The binder covered a surface formed by a helix and the neighbouring strands of a winged helix-turn-helix transcriptional regulator from Nitrososphaerota. This surface had a largely hydrophobic centre and a rim rich in lysine and arginine.

Target sequence: MQSLERGRFIENDDQKNGLLNVLADDYCRQIINQIMEEKKSAVQISQQTGIPPSTVYRKIMIMSNLKLLKTSGIISQEGKKIFLYQSKIKSVNAKFECGFINMEIIPNSFTSNL

Starting design, a 69-residue minibinder: EEFDIDDDEELRKYINAAIFLEYLFDKDEELYYKMERAYKKYIKDGNYREFYEIALALFEEIEEEEEND

Here is the predicted structure of the unmutated complex.
């Protein structure tokens, strides 16, 4: 069954390189997998992957800066703001050819909680 | 209660700082206030990228300290 999902091509070299570095990083791949189907806090991601929380936060900051994550928040019972993260990307197609990387991102689907 | 954070580029710069400060608030209060002051300085000077690089470097230092315990 063929997918009708449309890709978005990345033109900026810095963003291409950033995404390639993310995909090469085992921790980043584990984090993205955890938040593909549902949004999660950094603490939840750390508990479910076994990755130390400081490392999870650093990777989340990197991926958020690359516009790879959707960020939302909740207010805890104690009034503390807790951020929730979900992957904006579902898959990446990359082709190295003639010294260039052509890169296509297939976006993730979201369900609004509003 | 849940809210979405806008993907506006200006708001994303503040979100990067908020992510870093969220971690620090419960973990290292002294470092939290040090970084909050640095953030305010970098926002005043408009150097958002430099703050991001400093924050990443500090995360790496914290991770190394945690590994040595």
């Amino acid at each position: 069954m063929q997918s009708l999902e449309r890709g978005r091509f990345i033109e900026n070299d810095d963003q291409k390189n950033g995404l390639l570095n993310v995909l090469a990083d085992d921790y980043c791949r584990q984090i993205i997998n955890q938040i593909m189907e549902e949004k999660k806090s950094a603490v939840q991601i750390s508990q479910q992957t076994g990755i130390p929380p400081s490392t999870v936060y650093r990777k989340i900051m990197i991926m958020s800066n690359l516009k790879l994550l959707k960020t939302s928040g909740i207010i805890s019972q104690e009034g503390k703001k807790i951020f929730l993260y979900q992957s904006k990307i579902k898959s990446v197609n990359a082709k190295f050819e003639c010294g260039f990387i052509n890169m296509e991102i297939i976006p993730n689907s979201f369900t609004s909680n509003l | 209660e849940e809210f979405d954070i806008d993907d506006d580029e200006e708001l994303r710069k503040y979100i990067n700082a908020a992510i870093f400060l969220e971690y620090l608030f419960d973990k290292d209060e002294e470092l939290y206030y040090k970084m909050e002051r640095a953030y305010k300085k970098y926002i005043k000077d408009g150097n958002y990228r430099e703050f991001y690089e400093i924050a990443l470097a500090l995360f790496e230092e914290i991770e190394e300290e945690e590994e040595n315990d």

At the start, the binder's short N-terminal strand and the following loop made backbone hydrogen bonds to target Gly73 and Thr71, while its first and third helices lay around target Tyr57 and Met61. Each trial edited the best design so far, called the reference. All structures and outcomes described here came from computation, and no affinity was measured.

## Trial 1: Phe59

The edit was alanine in place of Phe59, a residue of the binder's third helix that rested against target Ser54, Tyr57, Arg58 and Met61. Following this edit, the complex was predicted to be far less stable, and the starting design remained the reference. The variant could not be placed reliably on the target, probably because a methyl group could not fill the space left by the ring.

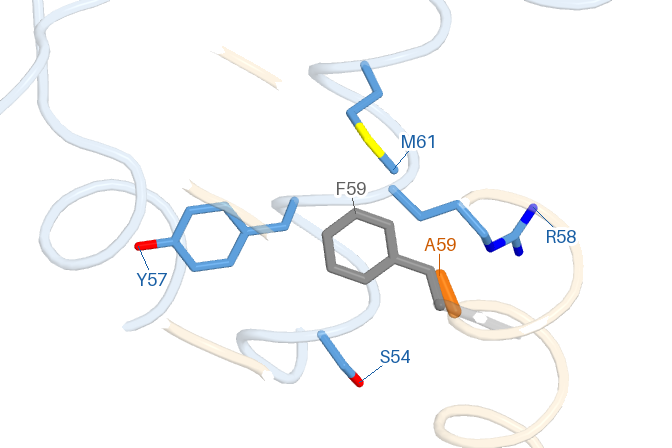
Alanine (new side chain, orange) in place of binder Phe59 (old side chain, gray), with target Ser54, Tyr57, Arg58 and Met61 in blue. Throughout, dashed lines are the polar contacts of just the one model drawn; the text goes by what most predictions agree on, which may be fewer bonds.

## Trial 2: Lys41

Glutamate was put in place of Lys41, which lay in the binder's second helix without a consistent target contact. Given this edit, the variant was expected to surpass the reference in binding, and it was carried forward. Glu41 also stayed clear of the target, but binder Glu22 gained a hydrogen bond to target Tyr57 and binder Phe20 lost touch with target Met61. Added negative charge may have suited the basic surface from a distance.

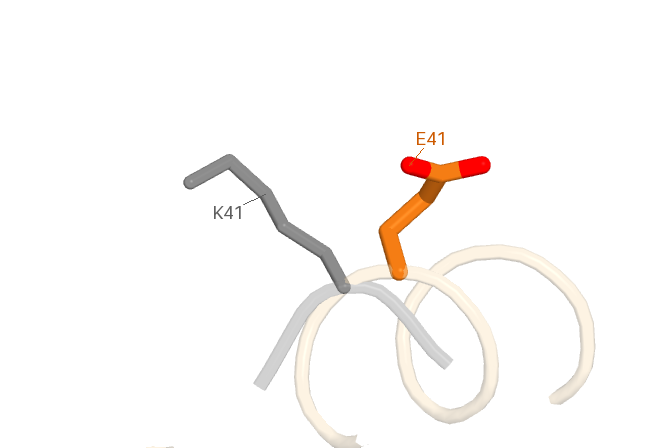
Glutamate in place of binder Lys41, with no target residue near enough to draw.

## Trial 3: Ile15 and Tyr23

The binder's first helix received leucine in place of Ile15, which touched target Thr71, and phenylalanine in place of Tyr23, which touched target Pro53, Ser54 and Tyr57. Together they seemed to help predicted binding, and both were kept. Leu15 reached Phe83 as well as Thr71, while Phe23 retained Ser54 and Tyr57 but not Pro53. Hydrophobic packing may have improved, although neither edit could be credited alone.

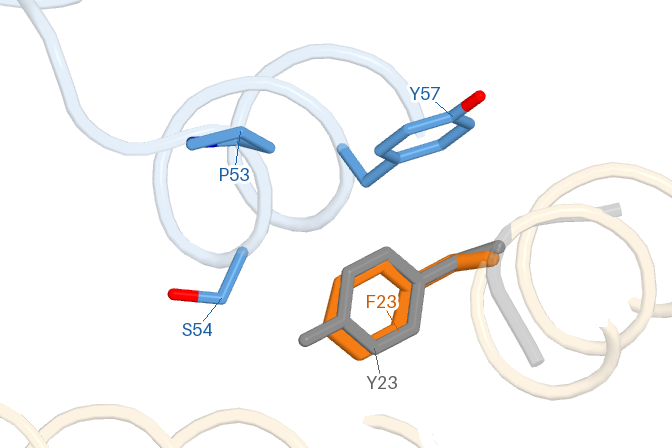
Phenylalanine in place of binder Tyr23, with target Pro53, Ser54 and Tyr57.

## Trial 4: Arg49 and Phe59

The binder's third helix received leucine in place of Arg49, which had no regular target partner, and aspartate in place of Phe59, which lay against target Tyr57, Arg58 and Met61. All told, the variant was predicted to bind far more weakly and was discarded. No dependable binding arrangement emerged. Loss of the ring was a plausible cause, as in trial 1, but the effect of Leu49 was not separated.

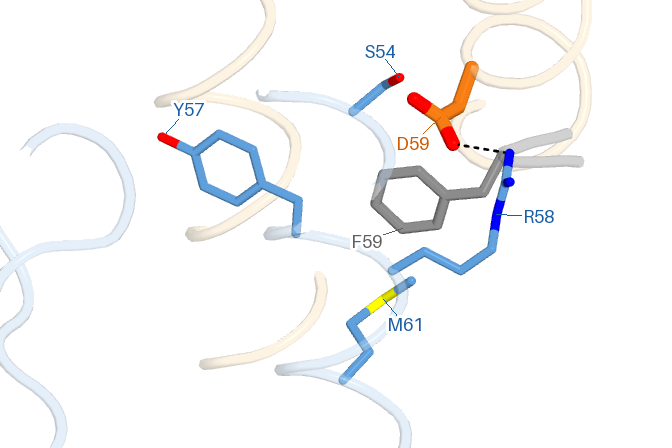
Aspartate in place of binder Phe59, with target Ser54, Tyr57, Arg58 and Met61.

## Trial 5: Phe3

Tyrosine was introduced in place of Phe3, a binder strand residue that lay against target Gly73 and shared a backbone hydrogen bond with it. Following the edit, the modelled complex was much less stable, and the reference stood. The variant's position on the target was uncertain. The added hydroxyl may have been hard to accommodate where the strands met.

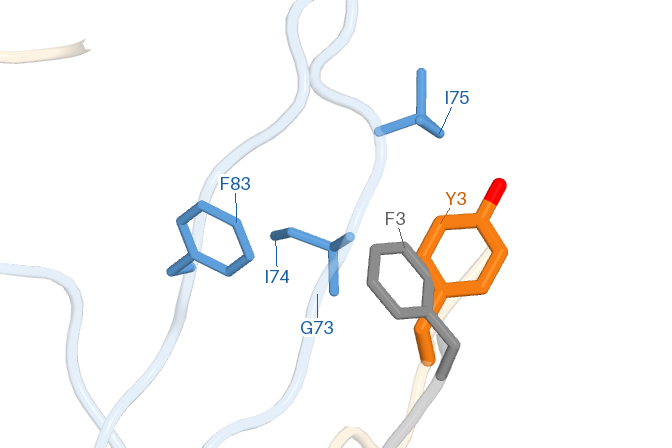
Tyrosine in place of binder Phe3, with target Gly73, Ile74, Ile75 and Phe83.

## Trial 6: Leu15

The edit was serine in place of Leu15, which contacted target Thr71 and Phe83 from the binder's first helix. The variant was expected to fall far short of the reference in binding and was not kept. Ser15 touched only Phe83. Binder Ile19 traded target Met61 for Tyr57, and binder Glu22 lost its hydrogen bond to Tyr57. A small polar side chain probably left this site underfilled and let the helix shift.

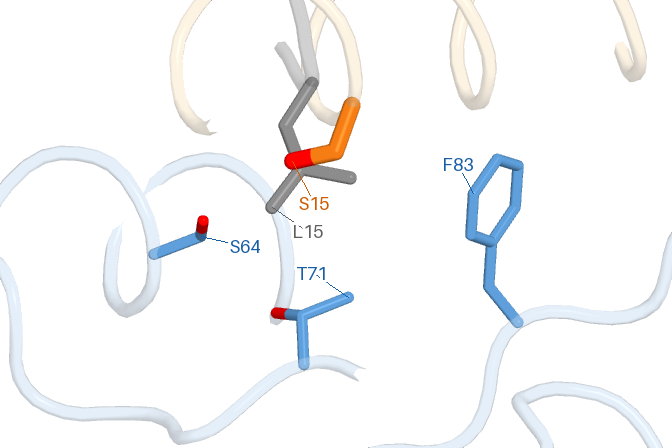
Serine in place of binder Leu15, with target Ser64, Thr71 and Phe83.

## Trial 7: Ala18

Threonine was put in place of Ala18, which sat against target Phe83 in the binder's first helix. The edit seemed to hurt predicted binding greatly and was dropped. Thr18 had no lasting target contact, binder Leu15 lost target Thr71, and binder Asn16 moved its hydrogen bond from target Asn65 to Ser64. A β-branched side chain, less favourable in a helix, may have disturbed the close approach that alanine allowed.

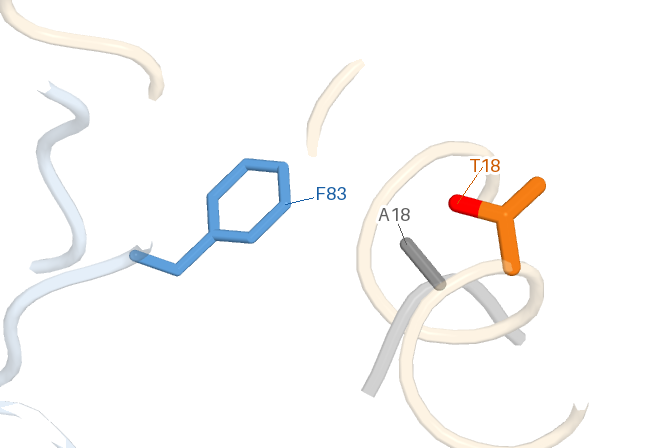
Threonine in place of binder Ala18, with target Phe83.

## Trial 8: Asn16

The binder's first helix received aspartate in place of Asn16, which touched target Met61 and hydrogen-bonded to target Asn65. Overall, the variant was predicted to bind much more weakly, so Asn16 stayed. No trustworthy model of the complex was obtained. Since the two side chains are similar in size, the likely cost was a charge partly buried beside Met61.

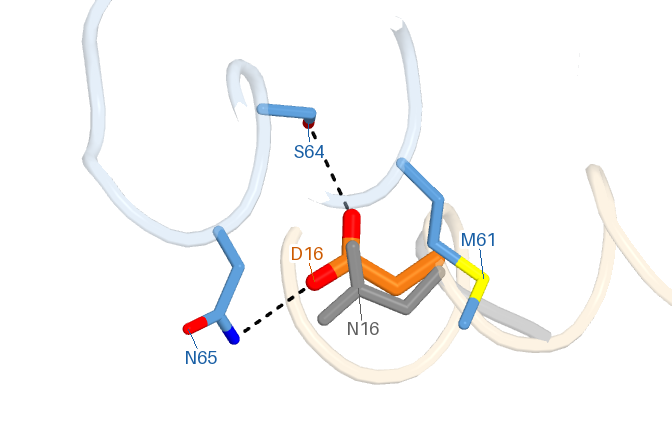
Aspartate in place of binder Asn16, with target Met61, Ser64 and Asn65.

## Trial 9: Phe23 and Glu63

The binder received isoleucine in place of Phe23, which touched target Ser54 and Tyr57, and arginine in place of Glu63. That third-helix glutamate touched target Ser54, hydrogen-bonded to Thr55 and formed a salt bridge with Arg58. Following these edits, the complex was computed to be far less stable, and neither was retained. The variant could not be positioned with confidence. Repulsion from Arg58, loss of the aromatic ring or both could have been responsible.

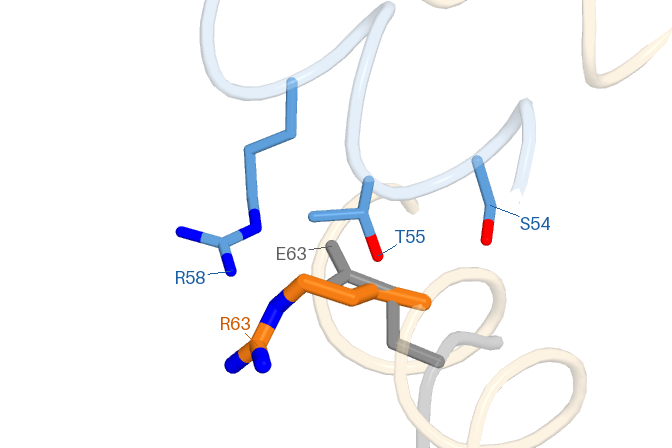
Arginine in place of binder Glu63, with target Ser54, Thr55 and Arg58.

## Trial 10: Glu64

Lysine was put in place of Glu64, a residue of the binder's third helix with no persistent target contact. Given this edit, the variant was expected to outperform the reference in binding, and it became the new reference. Lys64 did not engage the target, although binder Asn16 and Glu22 gained packing against target Asn65 and Phe83, respectively. Lysine may have relieved repulsion in the binder's acidic tail. The result also argued against a simple rule that more negative charge helped.

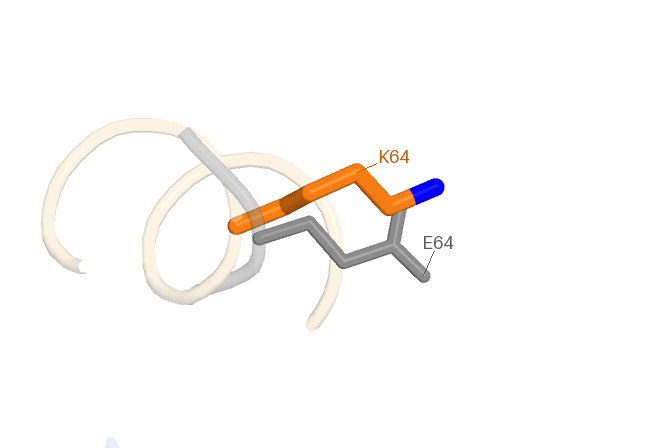
Lysine in place of binder Glu64, with no target residue within drawing range.

## Trial 11: Phe3

Tyrosine in place of Phe3 was tried on the reference that now carried Lys64, where the phenylalanine still touched target Gly73 and bonded to its backbone. The edit seemed to hurt predicted binding severely and was rejected. Tyr3 touched Gly73 and hydrogen-bonded to target Lys81, but the backbone bond to Gly73 was gone. The new side-chain bond apparently did not make up for weaker strand pairing.

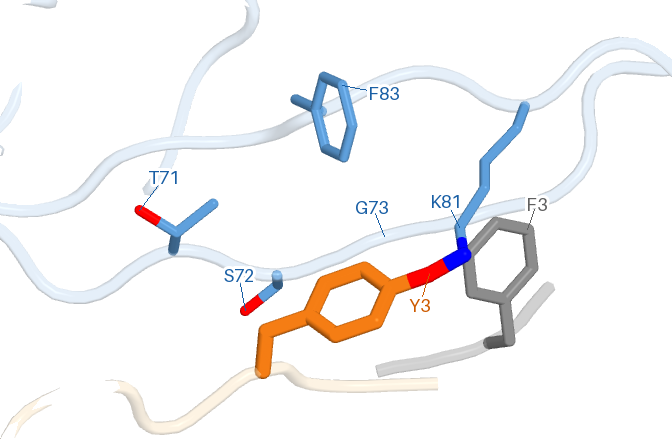
Tyrosine in place of binder Phe3, with target Thr71, Ser72, Gly73, Lys81 and Phe83.

## Trial 12: Glu60

The edit was aspartate in place of Glu60, which lay against target Arg58 from the binder's third helix. All told, the variant was predicted to bind far more weakly, and the reference was unchanged. Asp60 only grazed Arg58. As the charge was preserved, the shorter reach or aspartate's lower helix propensity was the likely cause.

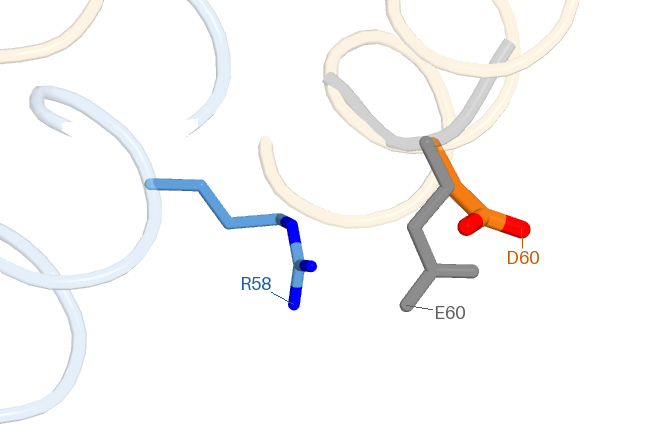
Aspartate in place of binder Glu60, with target Arg58.

## Trial 13: Leu58

Valine was introduced in place of Leu58, a residue of the binder's third helix that made no sustained contact with the target. Following the edit, the modelled complex was more stable, and the variant became the reference. Val58 likewise stayed off the target, so the contacts did not explain the gain.

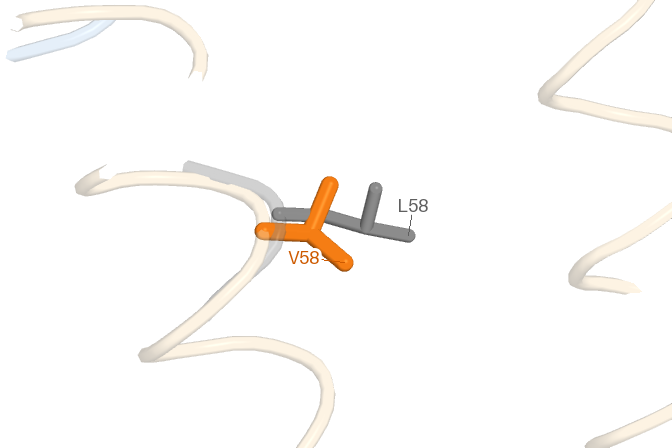
Valine in place of binder Leu58, with no target residue close enough to show.

## Trial 14: Glu2

The binder's strand received aspartate in place of Glu2, which formed a salt bridge with target Lys39 and touched target Ile74. The variant was expected to fall short of the reference in binding and was set aside. Asp2 held neither contact, and binder Ile5 lost target Phe83. The shorter side chain probably could not span the distance to Lys39.

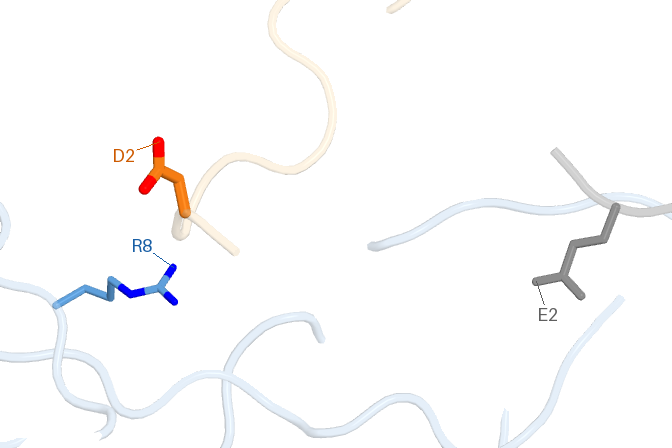
Aspartate in place of binder Glu2, with target Arg8.

## Trial 15: Asn16

Alanine was put in place of binder Asn16, which touched target Met61 and Asn65 and hydrogen-bonded to the latter. The edit seemed to matter little for predicted binding, and the reference was retained. Ala16 kept only the Met61 contact. The hydrogen bond thus appeared dispensable, which suggested that aspartate had suffered in trial 8 from its charge rather than from losing that bond.

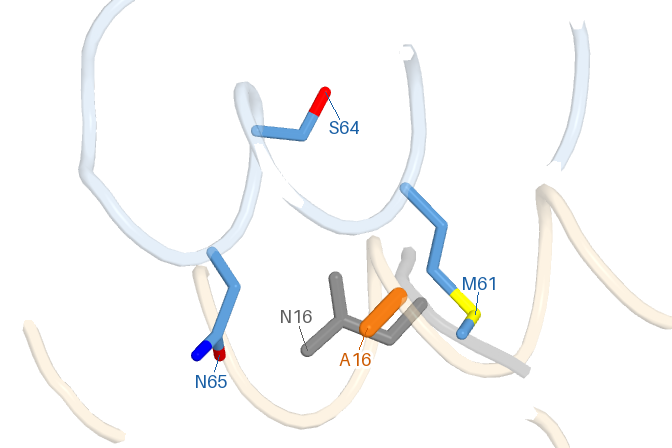
Alanine in place of binder Asn16, with target Met61, Ser64 and Asn65.

## Trial 16: Met35

The edit was leucine in place of Met35, which lay in the binder's second helix without a stable target contact. Overall, the variant was predicted to bind much more weakly and was not adopted. Leu35 also stayed away from the target. Binder Phe3 gained target Phe83, but binder Asn16 lost packing against target Asn65 and binder Glu22 lost its hydrogen bond to target Tyr57. Altered packing within the binder may have displaced the first helix.

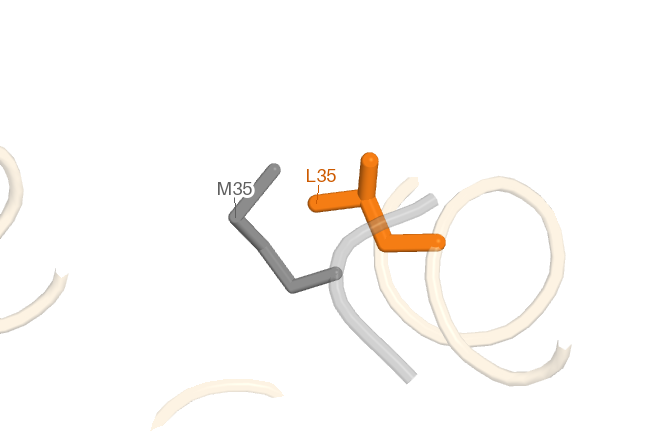
Leucine in place of binder Met35, with no target residue near enough to appear.

## Trial 17: Glu22

The binder's first helix received isoleucine in place of Glu22, which rested against target Tyr57 and hydrogen-bonded to it. Following the edit, the complex was predicted to be less stable, so Glu22 stayed. Ile22 touched target Phe83 instead. Binder Glu9 gained a salt bridge with target Lys67, while binder Asp4 lost one with target Lys70. The hydrophobic contact apparently did not replace the polar link to Tyr57.

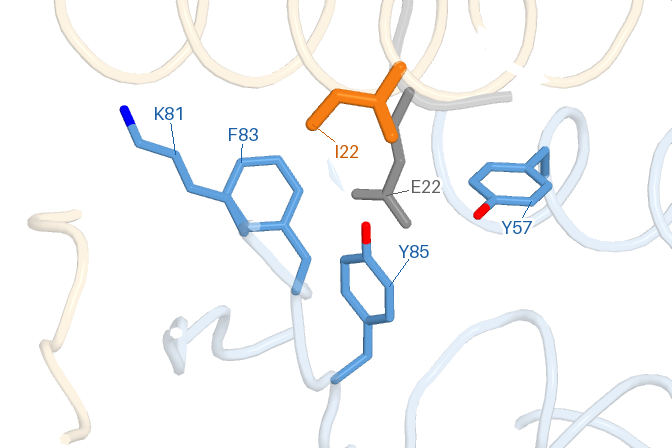
Isoleucine in place of binder Glu22, with target Tyr57, Lys81, Phe83 and Tyr85.

## Trial 18: Asn16 and Glu22

The binder received histidine in place of Asn16, which contacted target Met61 and Asn65, and leucine in place of Glu22, which hydrogen-bonded to target Tyr57. Given these edits, the variant was expected to fall far below the reference in binding, and both were discarded. Its placement on the target was unreliable. Histidine may have crowded its site and leucine could not supply the hydrogen bond, but their effects were not separated.

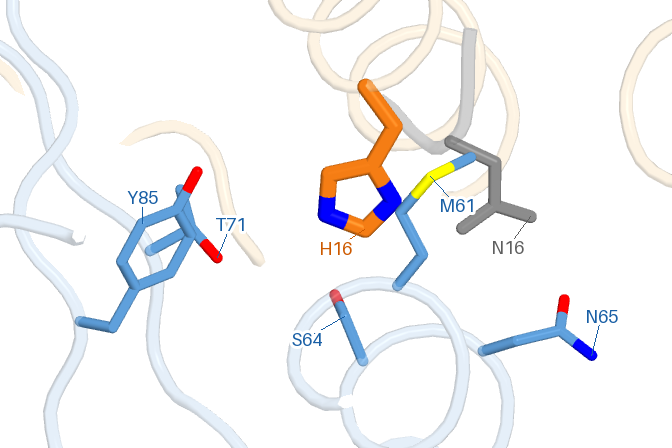
Histidine in place of binder Asn16, with target Met61, Ser64, Asn65, Thr71 and Tyr85.

## The final design and the target's preferences

The best design was the variant from trial 13, which carried Leu15, Phe23, Glu41, Val58 and Lys64. Its interface was modelled with confidence, and it was predicted to bind far better than the starting design.

Final sequence: EEFDIDDDEELRKYLNAAIFLEFLFDKDEELYYKMERAYKEYIKDGNYREFYEIALAVFEEIEKEEEND

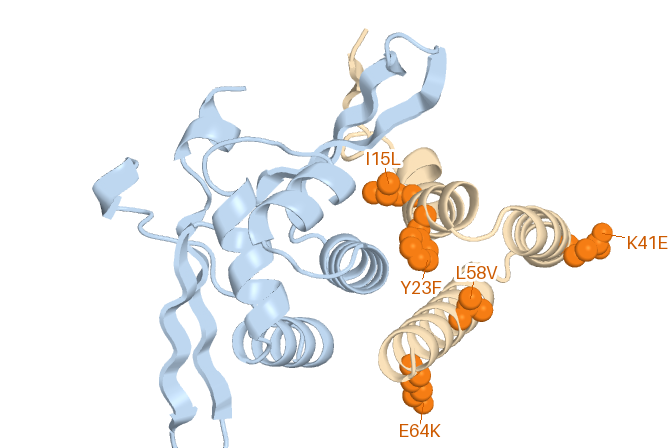
The final complex, with the target in pale blue, the binder in pale orange and side chains that differ from the start as orange spheres.

The predictions favoured a hydrophobic centre on the binder: the ring of Phe59 against target Tyr57, Arg58 and Met61, a sizeable nonpolar residue at position 15 by target Thr71, and a small alanine at position 18 against target Phe83. Binder Phe3 was preferred to tyrosine where the strand paired with target Gly73. Binder Ile19, Tyr52, Ala55 and Leu56 also surrounded target Met61 but were never varied, and Phe23 was tested only in paired edits.

Around that centre, the predictions favoured glutamate at binder position 2 for target Lys39, at 22 for target Tyr57, and at 60 near target Arg58, although that last contact was not evident in the final model. Binder Glu63 formed a salt bridge with Arg58 but was not tested alone. Position 16 accepted neutral asparagine or alanine. The predictions weighed against shortening Glu2 or Glu60, placing a negative charge at 16, making 22 hydrophobic, or shrinking the side chains at 15 and 59. Away from the interface, they favoured Glu41, Val58 and Lys64 and disfavoured leucine in place of Met35, so even conservative edits there could not be assumed neutral.